User: Which surface of the target does this nanobody cover? The target is a two-component system response regulator from Pseudomonadota, possibly just one domain of it.

Target: MRILLIEDDMLIGDGIKTGLSKMGFSVDWFTQGRQGKEALYSAPYDAVILDLTLPGMDGRDILREWREKRSA

Starting binder: QVQLVESGGGLVQPGGSLRLSCAASGFTSSINAMAWFRQAPGKEREGVSWLSSSSGSATYVDSVKDRFTISRHNANNTVYLQMNMLKPEDTAIYYCAAIVLTTLGWYLIILIYWGQGTQVTVSS

Computed backbone of the complex, before any changes:
Amino acid sequence: MRILLIEDDMLIGDGIKTGLSKMGFSVDWFTQGRQGKEALYSAPYDAVILDLTLPGMDGRDILREWREKRSA
Amino acid sequence: QVQLVESGGGLVQPGGSLRLSCAASGFTSSINAMAWFRQAPGKEREGVSWLSSSSGSATYVDSVKDRFTISRHNANNTVYLQMNMLKPEDTAIYYCAAIVLTTLGWYLIILIYWGQGTQVTVSS
Repeated sequence: MRILLIEDDMLIGDGIKTGLSKMGFSVDWFTQGRQGKEALYSAPYDAVILDLTLPGMDGRDILREWREKRSA
Repeated sequence: QVQLVESGGGLVQPGGSLRLSCAASGFTSSINAMAWFRQAPGKEREGVSWLSSSSGSATYVDSVKDRFTISRHNANNTVYLQMNMLKPEDTAIYYCAAIVLTTLGWYLIILIYWGQGTQVTVSS
């Protein structure tokens, strides 16, 4: 099961990735929203964990762009 | 156990039509959206169409607008993709996805349940 994590805090992000990895999940962690968005377009994930406090990133906009791909 | 089963793929000539179906079962929580994605050989998986469960609104990637229609029967969590005026560039594996959204503190959690895919081939 593959998880995309978008979290800019290094301590929190590492904690989440480590905890989920111990549960048997594969975690791709990105600290920048643009990098995470690009990864979402490039691979099929089973879950996305998106920090809503990221500058300039709205999770609904990410989902809309992902559906459309070309407009991203 | 959650399951998505796609059907309706096949080989078709340019200008032809196909109707894909996706039956969702085993969900214990509300599904927020049903969607179709596709992946052509050597390309990334891309969104094709999205249907919101709450509003019933449908969106489409520009390349399929006016040719493809997403719909569903509310009683059975089955979603359809009607594909008309098919072109060779529509050749891909088509994946159904069920999307469950929730929040946890500051996080948006997006759970994506994928079907196994159904092949659509449009040969000239």

Expert: It covers an exposed strand and the neighbouring loops and helix. The binder's CDR3 pairs backbone to backbone with the target's Asp46, Val48, Leu50 and Leu52. The target's acidic Glu7 and Asp51 lie near one end, and its Leu63, Trp66 and Arg67 lie alongside. Numbering is sequential along each chain, not an antibody scheme.

All structures and binding changes here are computed, not measured. Each design is compared with the baseline, the best so far, and only improvements carry forward.

User: What do leucine 108 to threonine and isoleucine 109 to glycine do to binding?

Expert: Decline, and the predicted drop is large. The binder's Leu108 rests against the target's Leu50, Leu52 and Gly59, and its Ile109 against the target's Ile49. The variant has no reliable pose. Stripping hydrophobic surface and adding flexible glycine probably undermines the strand pairing.

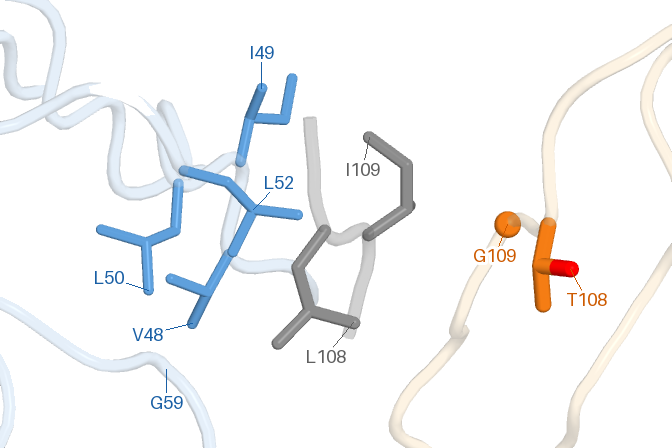
Leucine 108 to threonine and isoleucine 109 to glycine, overlaid on the earlier pose near the target's Ile49, Leu50 and Leu52, with old side chains gray, new ones orange and target residues blue. Here and below, any dashes link polar atoms that lie close in one sampled model; the discussion ignores those that don't recur across predictions.

User: Are isoleucine 110 to phenylalanine and leucine 111 to valine bad news?

Expert: Yes, predicted binding suffers. The binder's Phe110 keeps its hold on the target's Val48 and adds Leu50, Leu63 and Trp66, while binder position 111 only grazes the target either way. The contacts don't explain the loss.

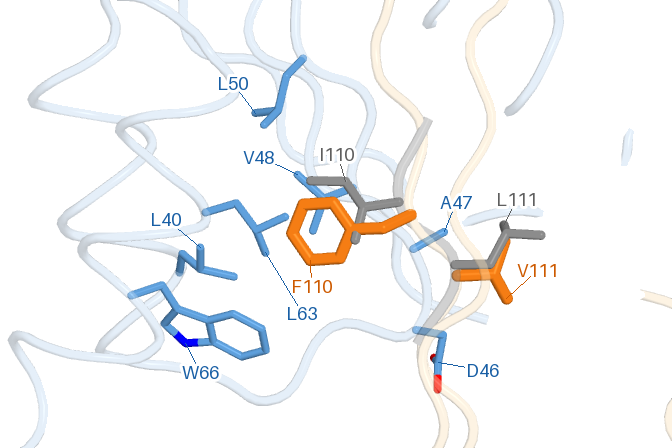
Isoleucine 110 to phenylalanine and leucine 111 to valine, with the target's Val48, Leu50, Leu63 and Trp66.

User: Do serine 54 to glycine and tryptophan 106 to arginine enhance binding?

Expert: Yes, the model favors them, and this design becomes the baseline. The binder's Trp106 lies against the target's Thr53. Arg106 keeps that contact and the backbone bond to the target's Leu52, and adds salt bridges with its Glu7 and Asp51. Binder position 54 makes no lasting contact, so charge pairing is the likelier cause, though neither swap is isolated.

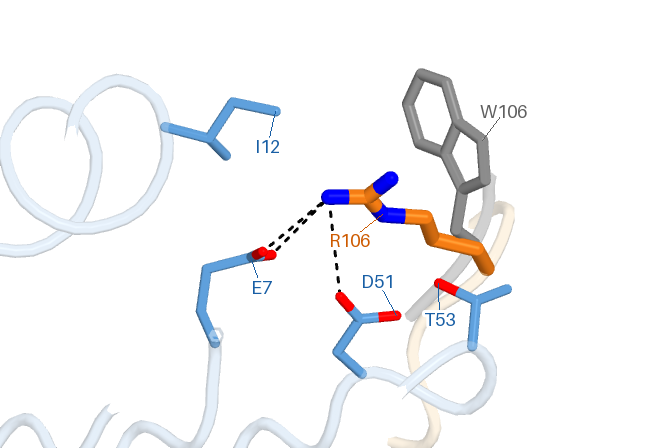
Tryptophan 106 to arginine, with the target's Glu7, Asp51 and Thr53.

User: Does a design with arginine 106 to leucine and tyrosine 107 to arginine lose affinity?

Expert: Yes, a large loss is predicted. The binder's Leu106 retains only the backbone bond. Its Arg107 forms a salt bridge with the target's Glu7, where tyrosine made a hydrogen bond, but gives up packing on the target's Asp51. Moving the charge one position along apparently cannot replace the earlier arrangement.

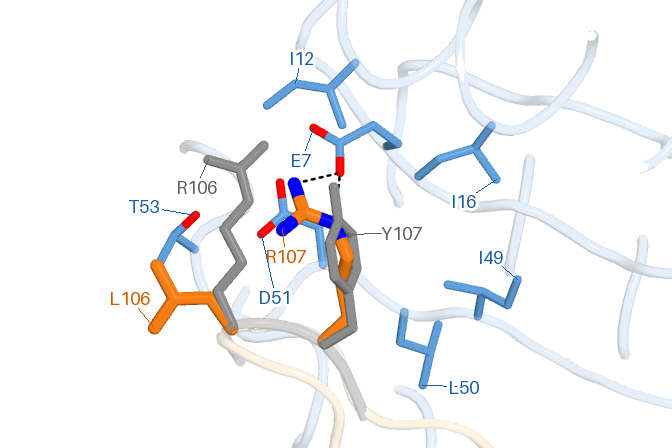
Arginine 106 to leucine and tyrosine 107 to arginine, with the target's Glu7, Ile49 and Asp51.

User: What is the verdict on leucine 101 to tyrosine, arginine 106 to tyrosine and isoleucine 112 to valine?

Expert: Decline, a steep one in the predictions. The binder's Tyr101 touches the target's Leu63 as leucine does, but its neutral Tyr106 cannot form the salt bridges. The binder's shorter Val112 and its Ile99 both lose the target's Trp66. Lost charge and lost packing may each contribute.

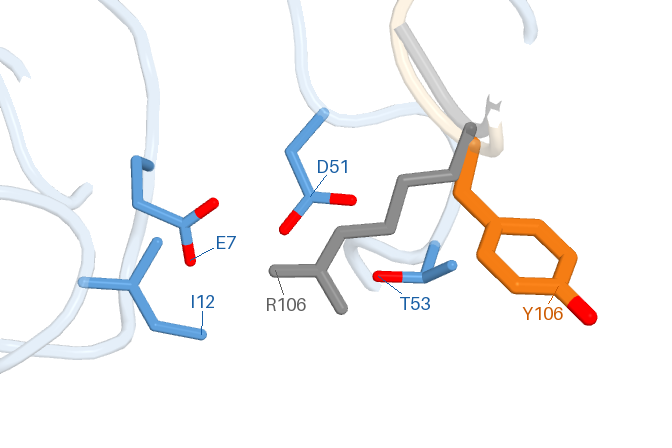
Arginine 106 to tyrosine, with the target's Glu7, Asp51 and Thr53.

User: Frankly, do serine 52 to glycine and isoleucine 112 to leucine hurt?

Expert: Yes, computed binding falls. Binder position 52 has no stable contact before or after, and Leu112 meets the target's Asp46 and Trp66 as isoleucine does. The binder's Ile99 loses that tryptophan, which may hint at disturbed packing, but the cause is unclear.

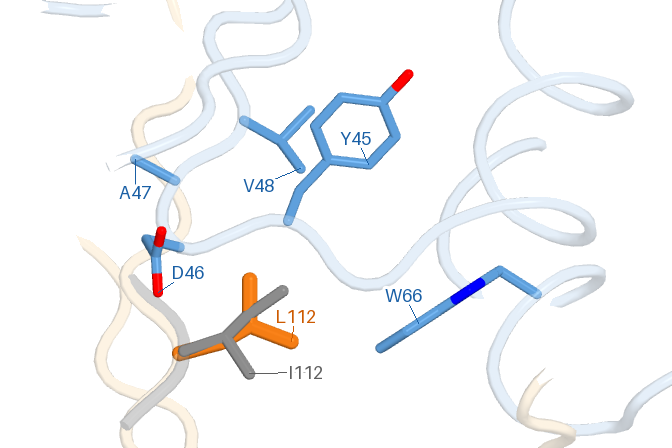
Isoleucine 112 to leucine, with the target's Asp46 and Trp66.

User: Is binding enhanced by isoleucine 110 to tyrosine, leucine 111 to phenylalanine and isoleucine 112 to arginine?

Expert: No, predicted binding drops sharply, and no dependable pose emerges. In the baseline, the binder's Ile110 sits against the target's Val48 and Leu63, its Ile112 meets Asp46 and Trp66, and its Leu111 contributes little contact. So much added bulk and charge may be hard to accommodate together.

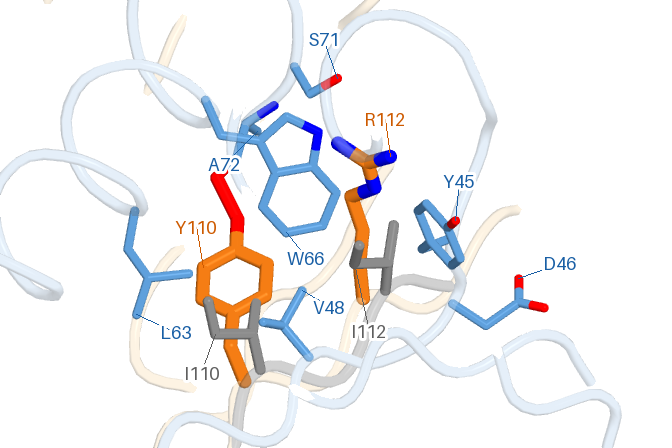
Isoleucine 110 to tyrosine and isoleucine 112 to arginine, with the target's Asp46, Val48, Leu63 and Trp66.

User: Do asparagine 32 to aspartate, serine 52 to alanine and leucine 101 to alanine cost affinity?

Expert: No, predicted affinity rises, making this the baseline. The pose shifts, and binder positions 32 and 52, previously without steady contacts, engage. Asp32 forms a salt bridge with the target's Arg67 and touches its Trp66, while Ala52 meets its Glu65 and Trp66. The binder's Ala101 trades the target's Leu63 for Trp66 and a backbone hydrogen bond to Arg67. Small side chains and a complementary charge plausibly let the helix settle closer, but the swaps share the credit.

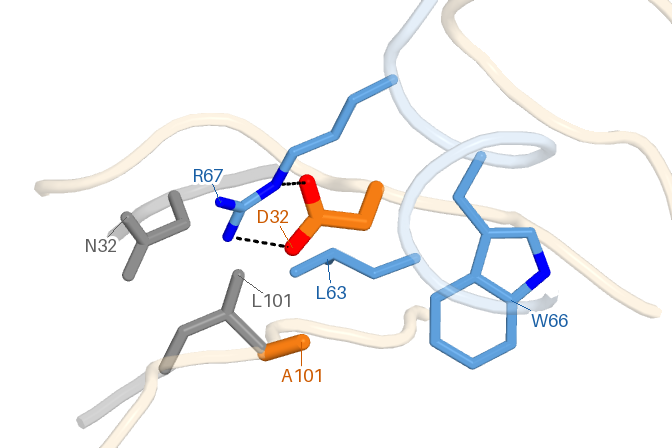
Leucine 101 to alanine and asparagine 32 to aspartate, with the target's Leu63, Trp66 and Arg67.

User: Sum up aspartate 32 to asparagine, glycine 54 to serine and arginine 106 to isoleucine.

Expert: Decline, predicted to be large. The binder's Asn32 loses the target's Arg67, and its Ile106 loses the salt bridges to Glu7 and Asp51. The binder's Ser54 also lacks the backbone bond that glycine now makes with the target's Trp66. Separate anchors go at once, so blame is hard to assign.

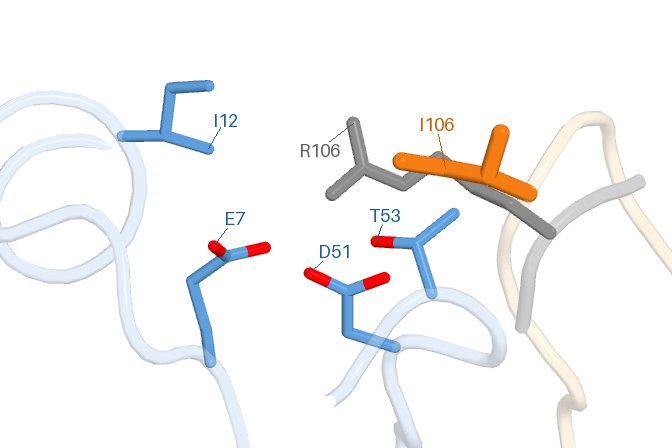
Arginine 106 to isoleucine, with the target's Glu7, Asp51 and Thr53.

User: Are tyrosine 107 to histidine and leucine 111 to glycine bad for binding?

Expert: Yes, very bad in the model. The binder's His107 still hydrogen-bonds to the target's Glu7 but loses its Ile16, and Gly111, like leucine, hardly touches the target. The pose shifts, separating the binder's Asp32 from the target's Trp66 and Arg67. A smaller ring or a floppier strand could be responsible.

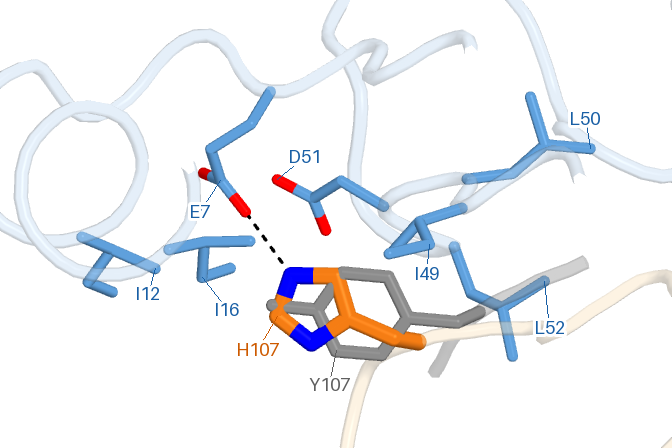
Tyrosine 107 to histidine, with the target's Glu7, Ile16 and Ile49.

User: Do aspartate 32 to asparagine and glycine 54 to serine, on their own, improve binding?

Expert: No, they greatly reduce predicted binding. The pose shifts, and both binder positions let go of the target's Trp66, with position 32 also losing Arg67. These reversions are thus damaging even with the binder's Arg106 retained.

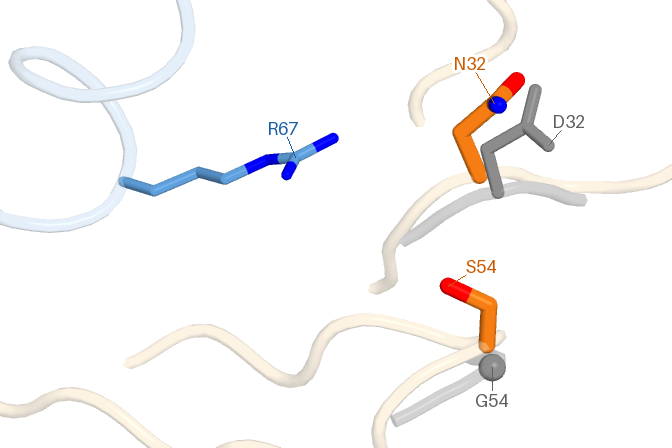
Glycine 54 to serine and aspartate 32 to asparagine near the target's Arg67, with the old binder overlaid on the new pose.

User: Is affinity lost with glycine 54 to proline and isoleucine 110 to valine?

Expert: Yes, the expected loss is large. The binder's Val110 keeps isoleucine's contacts with the target's Val48 and Trp66. Its Pro54 loses the backbone bond to that tryptophan and merely brushes the target's Arg67. Since serine also loses this bond, glycine's small size or backbone freedom may be needed there.

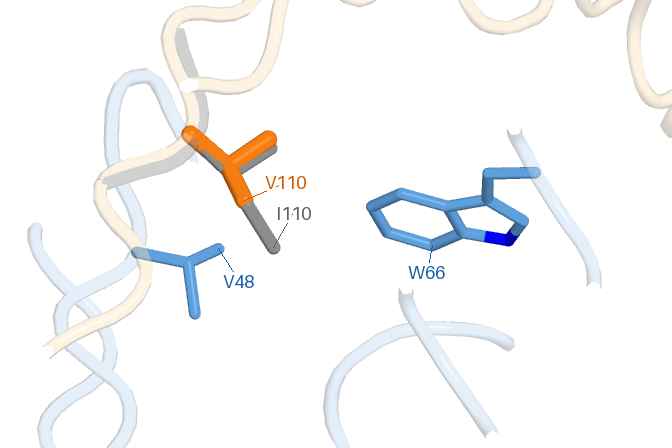
Isoleucine 110 to valine, with the target's Val48 and Trp66.

User: Which word describes aspartate 32 to asparagine with alanine 52 to serine?

Expert: Decline, by a wide computed margin. The pose shifts, the binder's Asn32 releases the target's Trp66 and Arg67, and its more polar Ser52 releases Glu65 and Trp66. Every reversion to Asn32 fares badly, suggesting that the charge matters, though another swap always accompanies it.

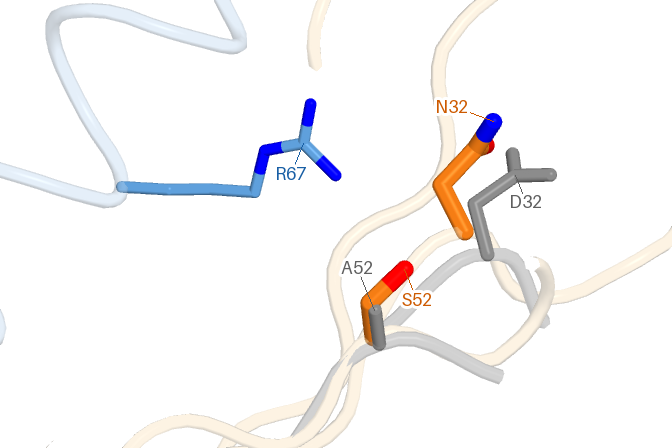
Aspartate 32 to asparagine and alanine 52 to serine near the target's Arg67, with the old binder overlaid on the new pose.

User: Do leucine 108 to tyrosine and leucine 111 to isoleucine spell trouble?

Expert: Yes, predicted binding suffers heavily. The binder's Tyr108 keeps the target's Leu50 and Leu52 but trades its Leu63 for Gly59 and Arg60. Binder position 111 stays peripheral. The pose shifts and the binder's Asp32 loses its salt bridge, perhaps because the ring fits poorly where leucine sat.

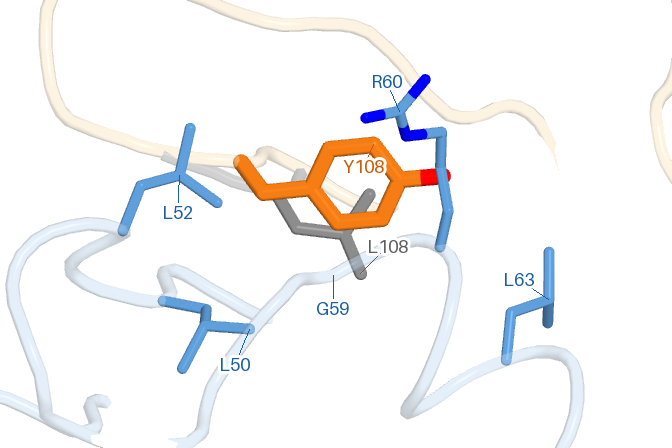
Leucine 108 to tyrosine, with the target's Leu50, Leu52, Arg60 and Leu63.

User: Do threonine 103 to isoleucine and isoleucine 112 to tyrosine strengthen binding?

Expert: Yes, predicted binding improves, and this becomes the baseline. The binder's Thr103 only skims the target's Leu52 and Leu63, whereas nonpolar Ile103 nestles against them. Its Tyr112 keeps isoleucine's contacts with the target's Tyr45 and Asp46, adds Val48, and hydrogen-bonds to the backbone of Leu40. Either swap could drive the gain.

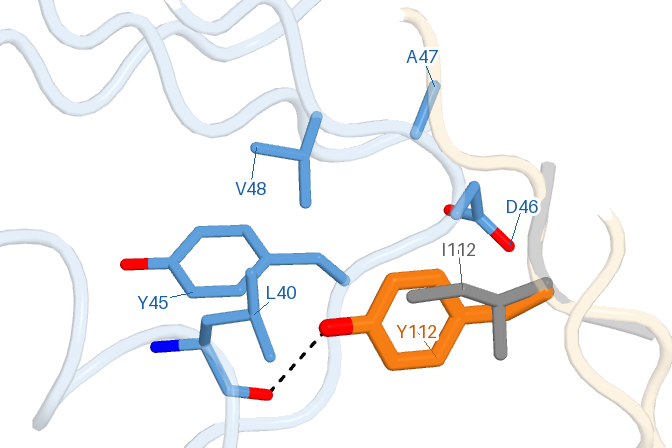
Isoleucine 112 to tyrosine, with the target's Leu40, Tyr45, Asp46 and Val48.

User: Does affinity fall with alanine 101 to phenylalanine and tyrosine 107 to lysine?

Expert: Yes, steeply in the model. The binder's Phe101 gains packing on the target's Leu63 and Arg67 but loses the backbone bond to that arginine. Its Lys107 forms salt bridges with the target's Glu7 and Asp51, yet no longer packs against Leu50 or Asp51. New charge pairs apparently cannot offset a missing ring, crowding at the helix, or both.

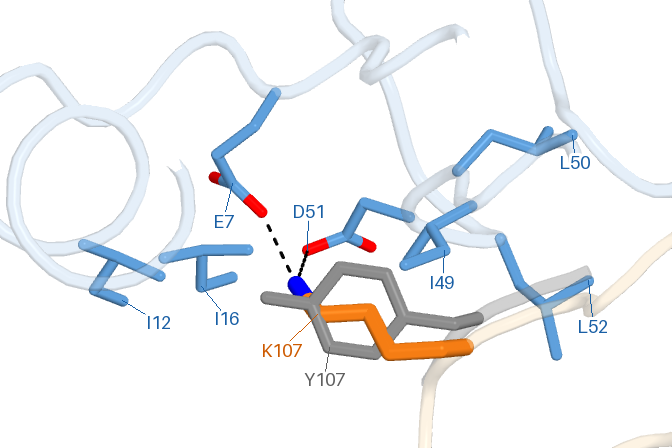
Tyrosine 107 to lysine, with the target's Glu7, Ile49, Leu50 and Asp51.

User: Which design is best overall, and what does this target want?

Expert: The best carries Asp32, Ala52, Gly54, Ala101, Ile103, Arg106 and Tyr112. It is predicted to bind far better than the start, with a confidently modelled interface.

Final binder: QVQLVESGGGLVQPGGSLRLSCAASGFTSSIDAMAWFRQAPGKEREGVSWLASGSGSATYVDSVKDRFTISRHNANNTVYLQMNMLKPEDTAIYYCAAIVATILGRYLIILYYWGQGTQVTVSS

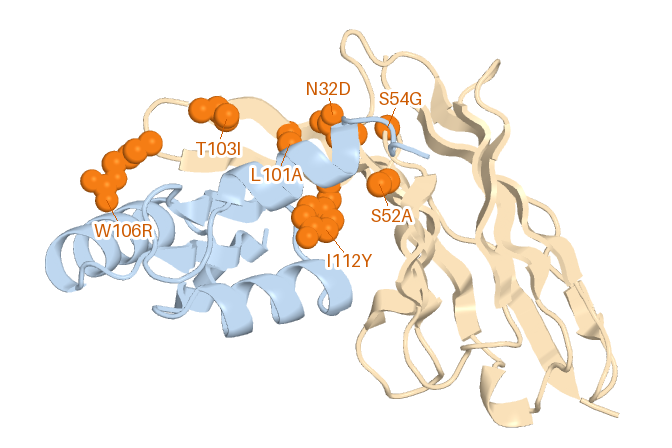
The whole final complex, with the target pale blue, the binder pale orange and side chains that differ from the start as orange spheres.

Most swaps come in groups, so individual preferences are inferences. The predictions favor a CDR3 strand paired with the target's Asp46 to Leu52, carrying aliphatic Leu108, Ile109 and Ile110. They favor the binder's Arg106 and aromatic Tyr107 at the target's acidic Glu7 and Asp51. Nonpolar Ile103 in the binder suits the target's Leu52 and Leu63, and its long Tyr112 reaches the target's Leu40 backbone. Around the target's Trp66 and Arg67, they favor a binder with acidic Asp32 and small Ala52, Gly54 and Ala101.

They disfavor removing the binder's charges at 32 and 106, replacing its Tyr107 with a basic residue, putting glycine in the paired strand, or placing aromatic rings at 101, 108 or 110.